# Mutating a minibinder against a metallo-beta-lactamase domain

The target is a metallo-beta-lactamase domain-containing protein, and the binder is an 81-residue helical miniprotein. All structures and binding effects here are computed, not measured.

Target sequence: MKVKHYFTGPYEVNAYIVYDETKSAYIVDPGGYKPELNSFIVENELNLEYIVLTHGHGDHIGGVEQLKDLYPQVKVVAHRNEKEMLESPYQNTSIEIYGRPITITADIWVEDGQELKCGDMTMHFIYTPGHTKGGMCILCGNILFSGDTLFQMSIGRTDFYGGDFDELINSIKTKLFVLPDDTIVCPGHMGETTILAEKRYNPFVRI

Starting design: MSEIEREAERLLEEYEDNPTQENFIKTKKFFSSLDEETLKRLREEAEDERIRYVAKYFLQLKKNRAAFSMGGDLAEYLLPF

The two are predicted to dock like this:
Amino acid sequence: MKVKHYFTGPYEVNAYIVYDETKSAYIVDPGGYKPELNSFIVENELNLEYIVLTHGHGDHIGGVEQLKDLYPQVKVVAHRNEKEMLESPYQNTSIEIYGRPITITADIWVEDGQELKCGDMTMHFIYTPGHTKGGMCILCGNILFSGDTLFQMSIGRTDFYGGDFDELINSIKTKLFVLPDDTIVCPGHMGETTILAEKRYNPFVRI
Amino acid sequence: MSEIEREAERLLEEYEDNPTQENFIKTKKFFSSLDEETLKRLREEAEDERIRYVAKYFLQLKKNRAAFSMGGDLAEYLLPF
């Protein structure tokens, strides 16, 4: 399994292209269209099967429409509890960010503990509400795509629509800090970290 | 230890004693309000290792071109994530 990273959209959301030797691929949180991202897919002959959304905030979804135009067979994947936000431009902040409404309907609505195969890779969906009502993480191999639940030395905000501070803290402690210490965390913003580093040093969530 | 370092310690201790959204926001607003030179000093010189790591994080945020206002006074210094 390999991961290619791009900063995308106006808030530099980390978009992750995840692929294996079968050339099957998915993308996590395409915050915007980037020609280099599409060139990577084409030049490596990747079969982009899924767009996987950790949550429905507008800065994480800004590239979905253009990628669906380029890859009409691609399936959008989101947690079932994120439907309201994805389908509401006001709640997802797309009007504020882009000056226009964006709505996304997922092709596949997943639940906590559900799995989805992509090539020889298996995505494990972990429901982690608190930043949004339907926020989730994707565990694939030893890599956790944490979206805006857990950051390097921080946590997601909980003061937007559907946010809940106590719920976010509980999600991190009970769902993420129970993962192996060497799990690599690839967040929605900024740099990567590990579960061990965050358990030990994160000032905002304590073990 | 500077007054800024003492305030950082106080805010982190208050958060540890009472982890709430209000105390989380207060702590983030404090570090977001510090200028780049102050954040560099905290990263390099703070006695508390946790302050050094938090200062490093907010220093990276200030260098990031995507660090933005979401509207309102408080949103000017808080990222949308």

Binder helices 1 and 2 rest on a hydrophobic patch, with Y15 and F24 against target F165 and F204. Helix 4 runs along target Y201, M153 and M190. Farther along, binder F68 and M70 meet target Y11, the L79 backbone hydrogen-bonds to target R157, and F81 lies against target F151 and H189. This design is the first lead.

## Trial 1: F24D/L78I/L79I

Binder F24 packs against target I155, F165 and F204. L78 grazes target R157, which the L79 backbone hydrogen-bonds to.

Predicted affinity is far lower, and no reliable pose emerges. Burying a carboxylate among hydrophobic side chains is a plausible cause, though the isoleucines may contribute.

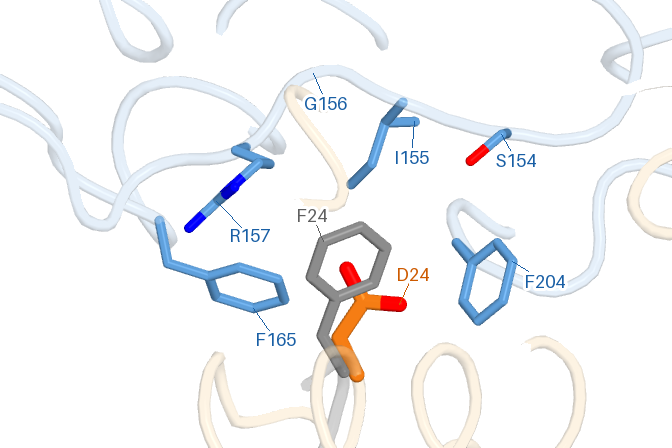
F24D overlaid on the earlier pose near target I155, F165 and F204, with the old side chain gray, the new one orange and target residues blue. Only one of the repeated predictions is pictured each time, with dashes for its possible hydrogen bonds; the description keeps to bonds found in a majority of the models.

## Trial 2: F24W/V54P/F81I

Binder F24 sits on target I155, F165 and F204, V54 in helix 4 on target P203, and F81 on target F151 and H189.

The set is predicted to impair binding severely, leaving the binder without a trustworthy placement. Tryptophan may crowd the patch, proline may break the helix, and isoleucine lacks a flat ring. Any of these could be responsible.

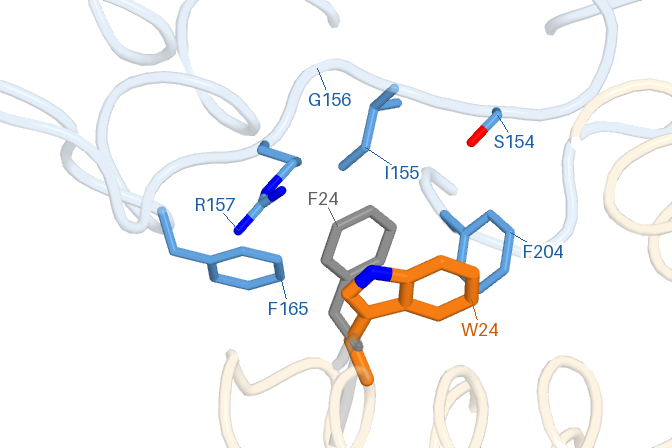
F24W overlaid on the earlier pose, with target I155, F165 and F204.

## Trial 3: F81W

The binder's terminal F81 lies against target F151 and H189.

Predicted affinity is essentially unchanged, so F81 stays. The indole keeps these partners and adds target Y11 and M190, while binder I25 loses target D159 and binder N64 loses its hydrogen bond to target E12. The site seems to accept a larger ring, with gains and losses perhaps cancelling.

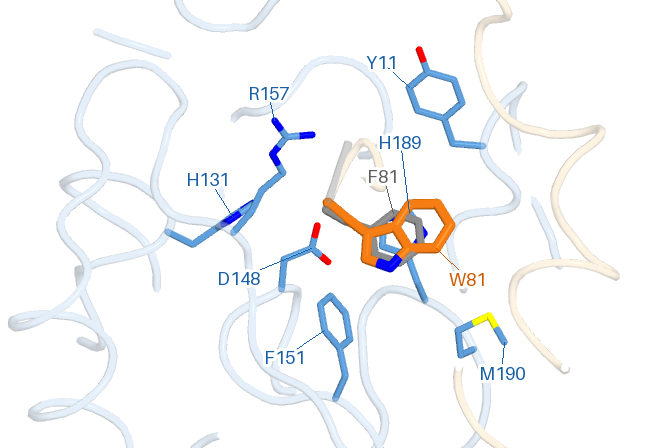
F81W among target Y11, F151, H189 and M190.

## Trial 4: K28R

Binder K28, in helix 2, only brushes target I155 and R157.

This mutation is predicted to improve binding and enters the current lead. R28 packs against target R157 despite their shared charge. Flat guanidinium groups can stack, which may explain the gain. Binder F81 also reaches target M190, though the N64 hydrogen bond to target E12 is lost.

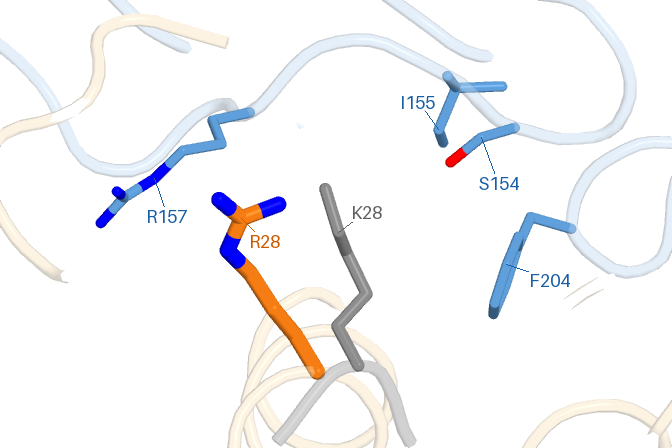
K28R beside target I155 and R157.

## Trial 5: E16Q/F81R

Binder E16, in helix 1, forms a salt bridge with target R206. F81 contacts target F151, H189 and M190.

Predicted affinity is lower. Q16 still hydrogen-bonds to R206, but R81 finds no stable partner, and the backbones of binder Y77 and L79 lose their hydrogen bonds to target R157. Removing the ring probably loosens the tail, although the lost salt bridge may also matter.

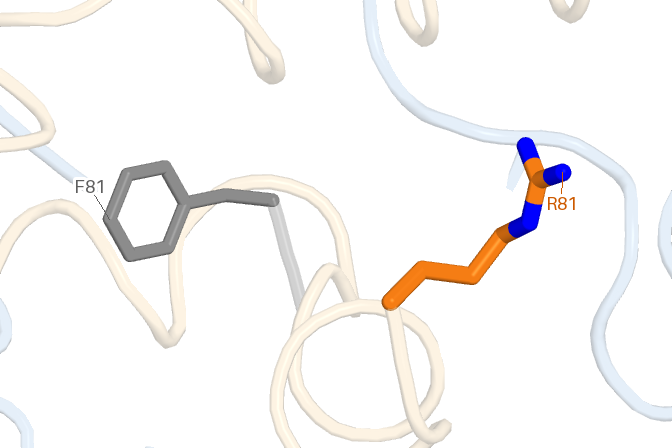
F81R, with the earlier binder overlaid on the new pose.

## Trial 6: F24H/L61K

Binder F24 occupies the target's I155, F165 and F204 patch, while L61 in helix 4 has little contact with target M190.

Together they are predicted to improve binding, and both join the current lead. H24 keeps the same partners, suggesting that a compact ring is enough here. K61 lies near target R157, a like-charge pairing that does not explain the gain. Neither mutation can be credited alone.

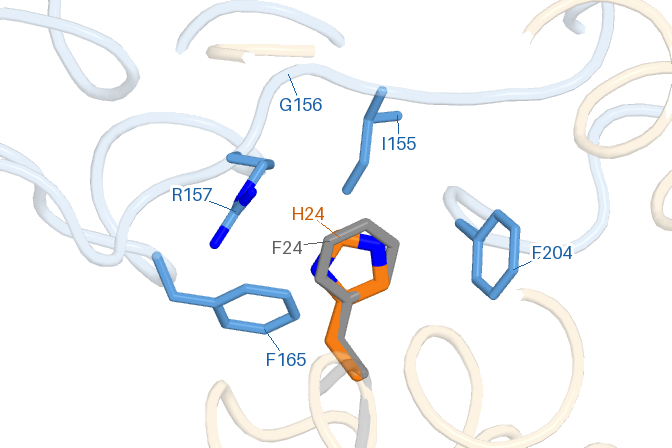
F24H with target I155, R157, F165 and F204.

## Trial 7: P19D/R28I/Y53R

Binder P19, in a loop, rests on target F165. R28 lies against target R157, and Y53 in helix 4 covers target M153 and Y201.

Predicted affinity is much lower. D19 hardly reaches F165 and I28 has no lasting contact, while R53 keeps the tyrosine's partners. Binder V54 also loses target F204, and N64 loses a hydrogen bond to the target Y11 backbone. Reduced packing at 19 and 28 is a likely contributor.

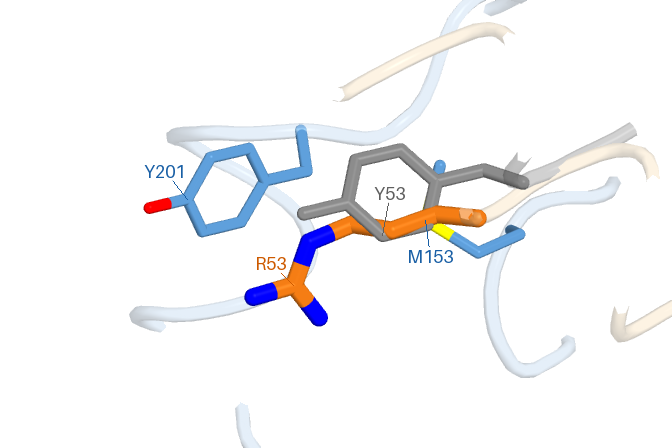
Y53R next to target M153 and Y201.

## Trial 8: L78R

Binder L78, in helix 6, makes no persistent contact with the target.

The mutation leaves predicted binding about where it was and is not kept. R78 does form a salt bridge with target E96. The cost of stripping water from both charges may offset their attraction.

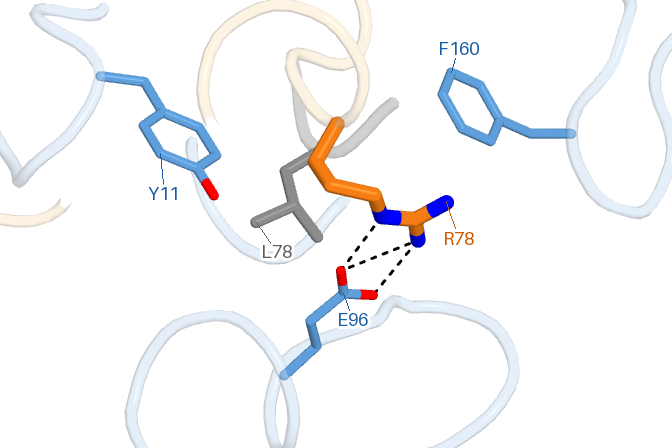
L78R with target Y11, E96 and F160.

## Trial 9: T20S/Y53N/Y77R

Binder T20 skims target F165, Y53 packs against target M153 and Y201, and Y77 lightly touches target R157.

Predicted affinity is higher, and all three are carried into the current lead. N53 contacts target M153 and P203 and hydrogen-bonds to the Y201 backbone. S20 and R77 only graze target F165 and F160, respectively, but binder E76 gains a salt bridge to target R157. The new polar interactions could account for the improvement, though no mutation is isolated.

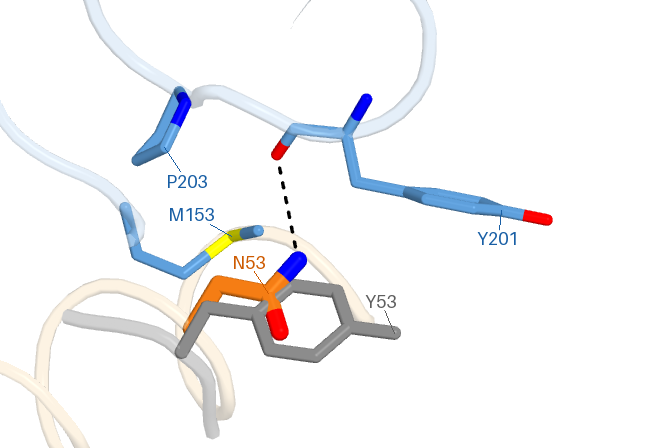
Y53N among target M153, Y201 and P203.

## Trial 10: Y15W/N53E

Binder Y15 lies on target F165 and F204 and hydrogen-bonds to the F204 backbone. N53 touches target M153 and P203 and bonds to the Y201 backbone.

The pair is predicted to impair binding sharply. W15 retains its packing but bonds to the P203 backbone instead, and binder H24 loses F165. E53 keeps only M153. The bulkier ring may disturb its neighbour, and glutamate cannot donate a hydrogen bond as asparagine does.

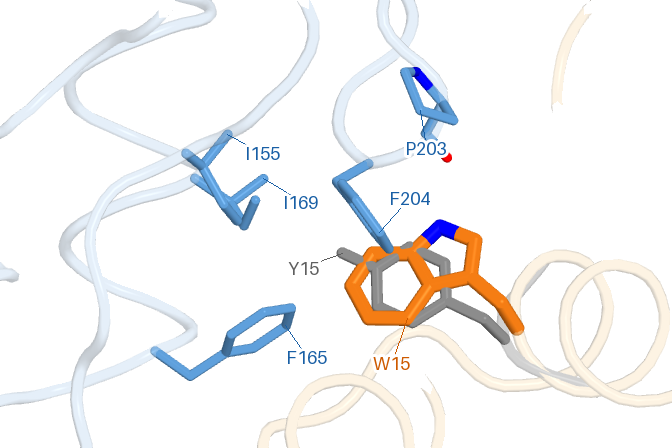
Y15W against target F165, P203 and F204.

## Trial 11: I25Q/N64A

Binder I25, in helix 2, touches target D159. Loop residue N64 hydrogen-bonds to the target Y11 backbone.

Predicted affinity is lower. Q25 adds a hydrogen bond to D159, but A64 merely brushes target E12, and the salt bridge from binder E76 to target R157 disappears. The new bond apparently fails to repay those losses.

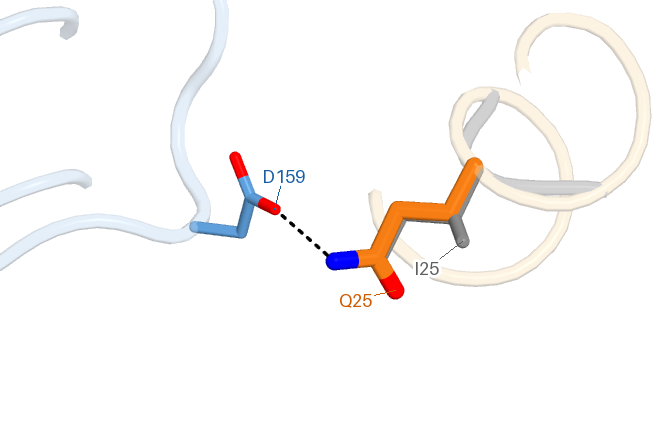
I25Q beside target D159.

## Trial 12: N64D/P80E

Binder N64 bonds to the target Y11 backbone, and P80 nestles against target Y11 and F160.

Predicted affinity is far lower, and the binder shifts position. D64 lies near the like-charged target E12, while E80 holds no stable contact. Binder N53 loses target P203, and Q60 loses hydrogen bonds to target Q152 and the G191 backbone. Charge repulsion and lost proline packing are both plausible causes.

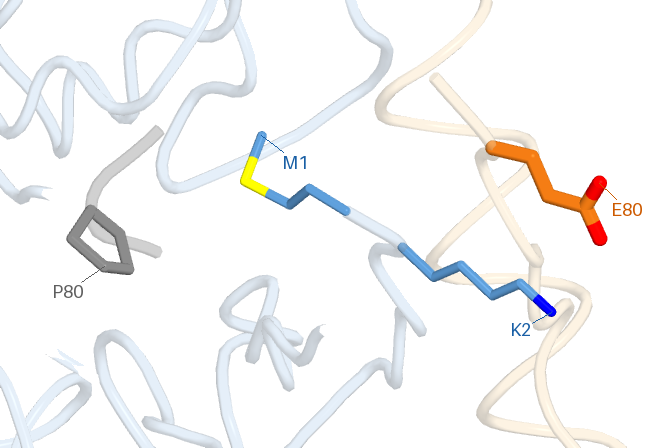
P80E, with the earlier binder overlaid on the new pose and target M1 and K2 drawn.

## Trial 13: E49D/K61E/R65H

Binder E49 packs against target Y201, and K61 is near target R157. R65, in helix 5, rests on target E12 and hydrogen-bonds to it through its own backbone.

These mutations are predicted to impair binding greatly. The shorter D49 scarcely reaches Y201, E61 lies on target M190, and H65 moves to target Y11. Binder F68 gains target P10, but Q60 and N64 lose their bonds to the target backbone and A66 leaves Y11. This wider disruption may outweigh any relief of repulsion at 61.

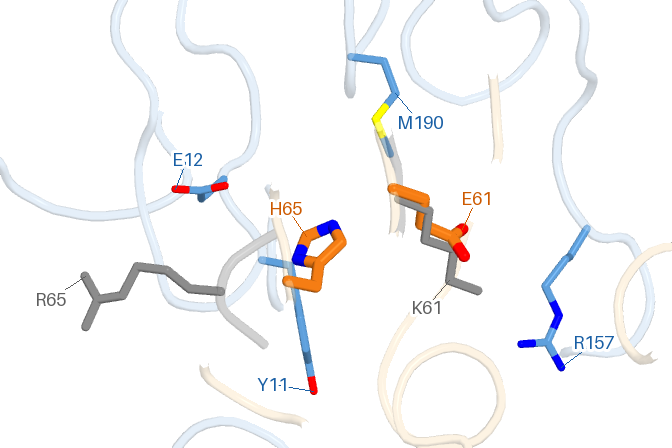
R65H and K61E with target Y11, E12, R157 and M190.

## Trial 14: T27K/E76D

Binder T27, in helix 2, contacts target F204. E76 holds target R157 through both a salt bridge and a backbone hydrogen bond.

Predicted affinity is lower. K27 keeps F204 and bonds to the target P203 backbone, while D76 retains only its backbone bond. Binder R28 gains a salt bridge to target D159, and Y57 reaches target M153. The cost might come from lysine's charge beside a hydrophobic patch or from the lost bridge at 76.

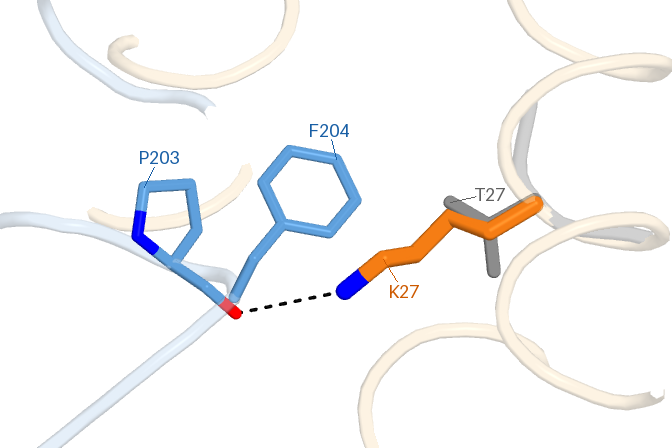
T27K beside target P203 and F204.

## Trial 15: N64Q/E76V

Binder N64 bonds to the target Y11 backbone, and E76 engages target R157 with both side chain and backbone.

This combination is predicted to impair binding. The longer Q64 bonds to the target E12 backbone instead, and binder R65 loses its hold on E12, although F68 gains target P10. V76 has no lasting contact. Both the altered loop and the release of R157 may contribute.

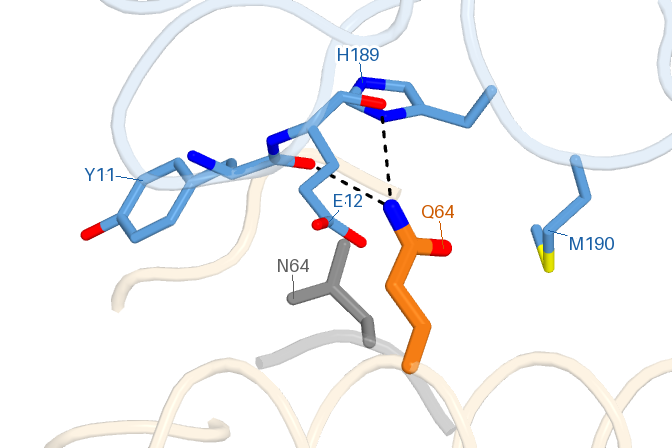
N64Q near target Y11 and E12.

## Trial 16: E16V/E76D

Binder E16 and E76 form salt bridges with target R206 and R157, respectively.

Predicted affinity stays about level, and the current lead stands. Both bridges vanish, with V16 off the target and D76 keeping its backbone bond to R157. Neither bridge therefore seems essential. This points toward F81R in trial 5 and T27K in trial 14 as the costlier mutations, although neither is tested alone.

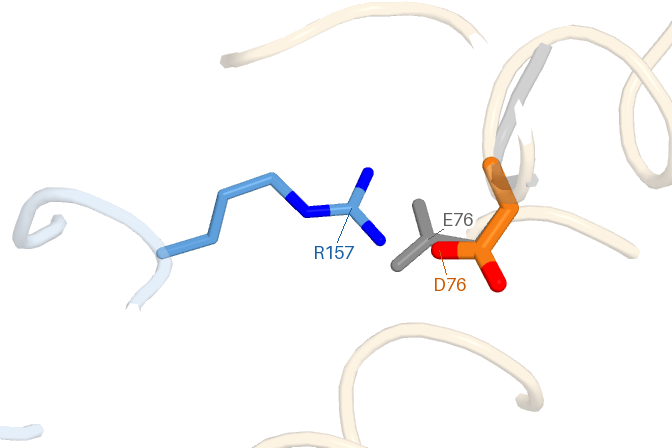
E76D next to target R157.

## Trial 17: R28Q/N53G

Binder R28 packs against target R157. N53 contacts target M153 and P203 and bonds to the Y201 backbone.

Predicted affinity is lower. Q28 only skims target S154 and R157, and G53 barely reaches M153. Binder L12 gains target P203 and F204, but H24 loses F165, V54 loses F204 and Q60 loses its bond to Q152. Both replaced side chains probably help seat the helices, and glycine may also destabilize helix 4.

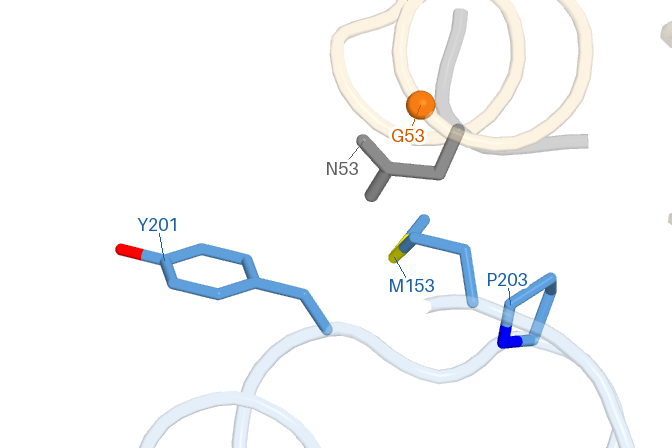
N53G with target M153, Y201 and P203.

## The final design

The best design is the lead from trial 9, carrying T20S/F24H/K28R/Y53N/L61K/Y77R. Its predicted affinity is far higher than that of the start, and its interface is modelled with confidence.

Final sequence: MSEIEREAERLLEEYEDNPSQENHIKTRKFFSSLDEETLKRLREEAEDERIRNVAKYFLQKKKNRAAFSMGGDLAERLLPF

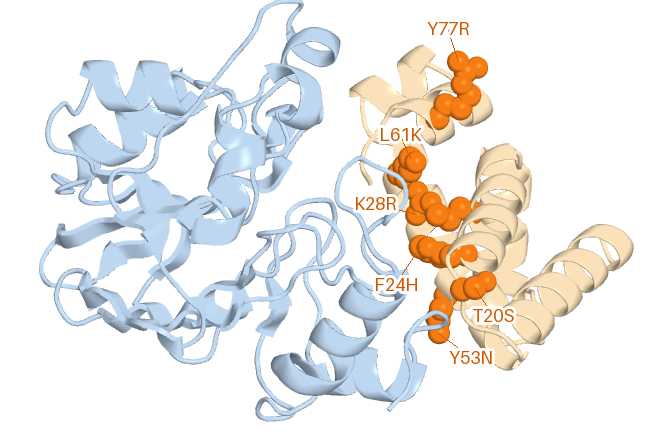
The final complex, with the target pale blue, the binder pale orange and side chains that differ from the start as orange spheres.

## What this target wants

At the target's I155, F165 and F204 patch, the predictions favor tyrosine at binder position 15 and a compact ring such as histidine at 24, flanked by P19 and T27. Against target R157 they favor arginine at 28, the only gain traced to a single mutation, along with backbone hydrogen bonds from binder 76 and 79.

Along helix 4 and the following loop, the predictions favor neutral amides that bond to the target backbone: binder N53 to Y201, Q60 to G191 and N64 to Y11. At the tail they favor P80 against target Y11 and F160, and phenylalanine or tryptophan at 81 against target F151, H189 and M190. Salt bridges from binder 16, 76 and 78 appear optional.

The predictions argue against charged residues at binder 19, 24, 27, 80 and 81, acids at 53, 61 and 64, tryptophan at 15 or 24, and proline or glycine within helix 4. Each of these appears only alongside other mutations, so the individual warnings remain inferences.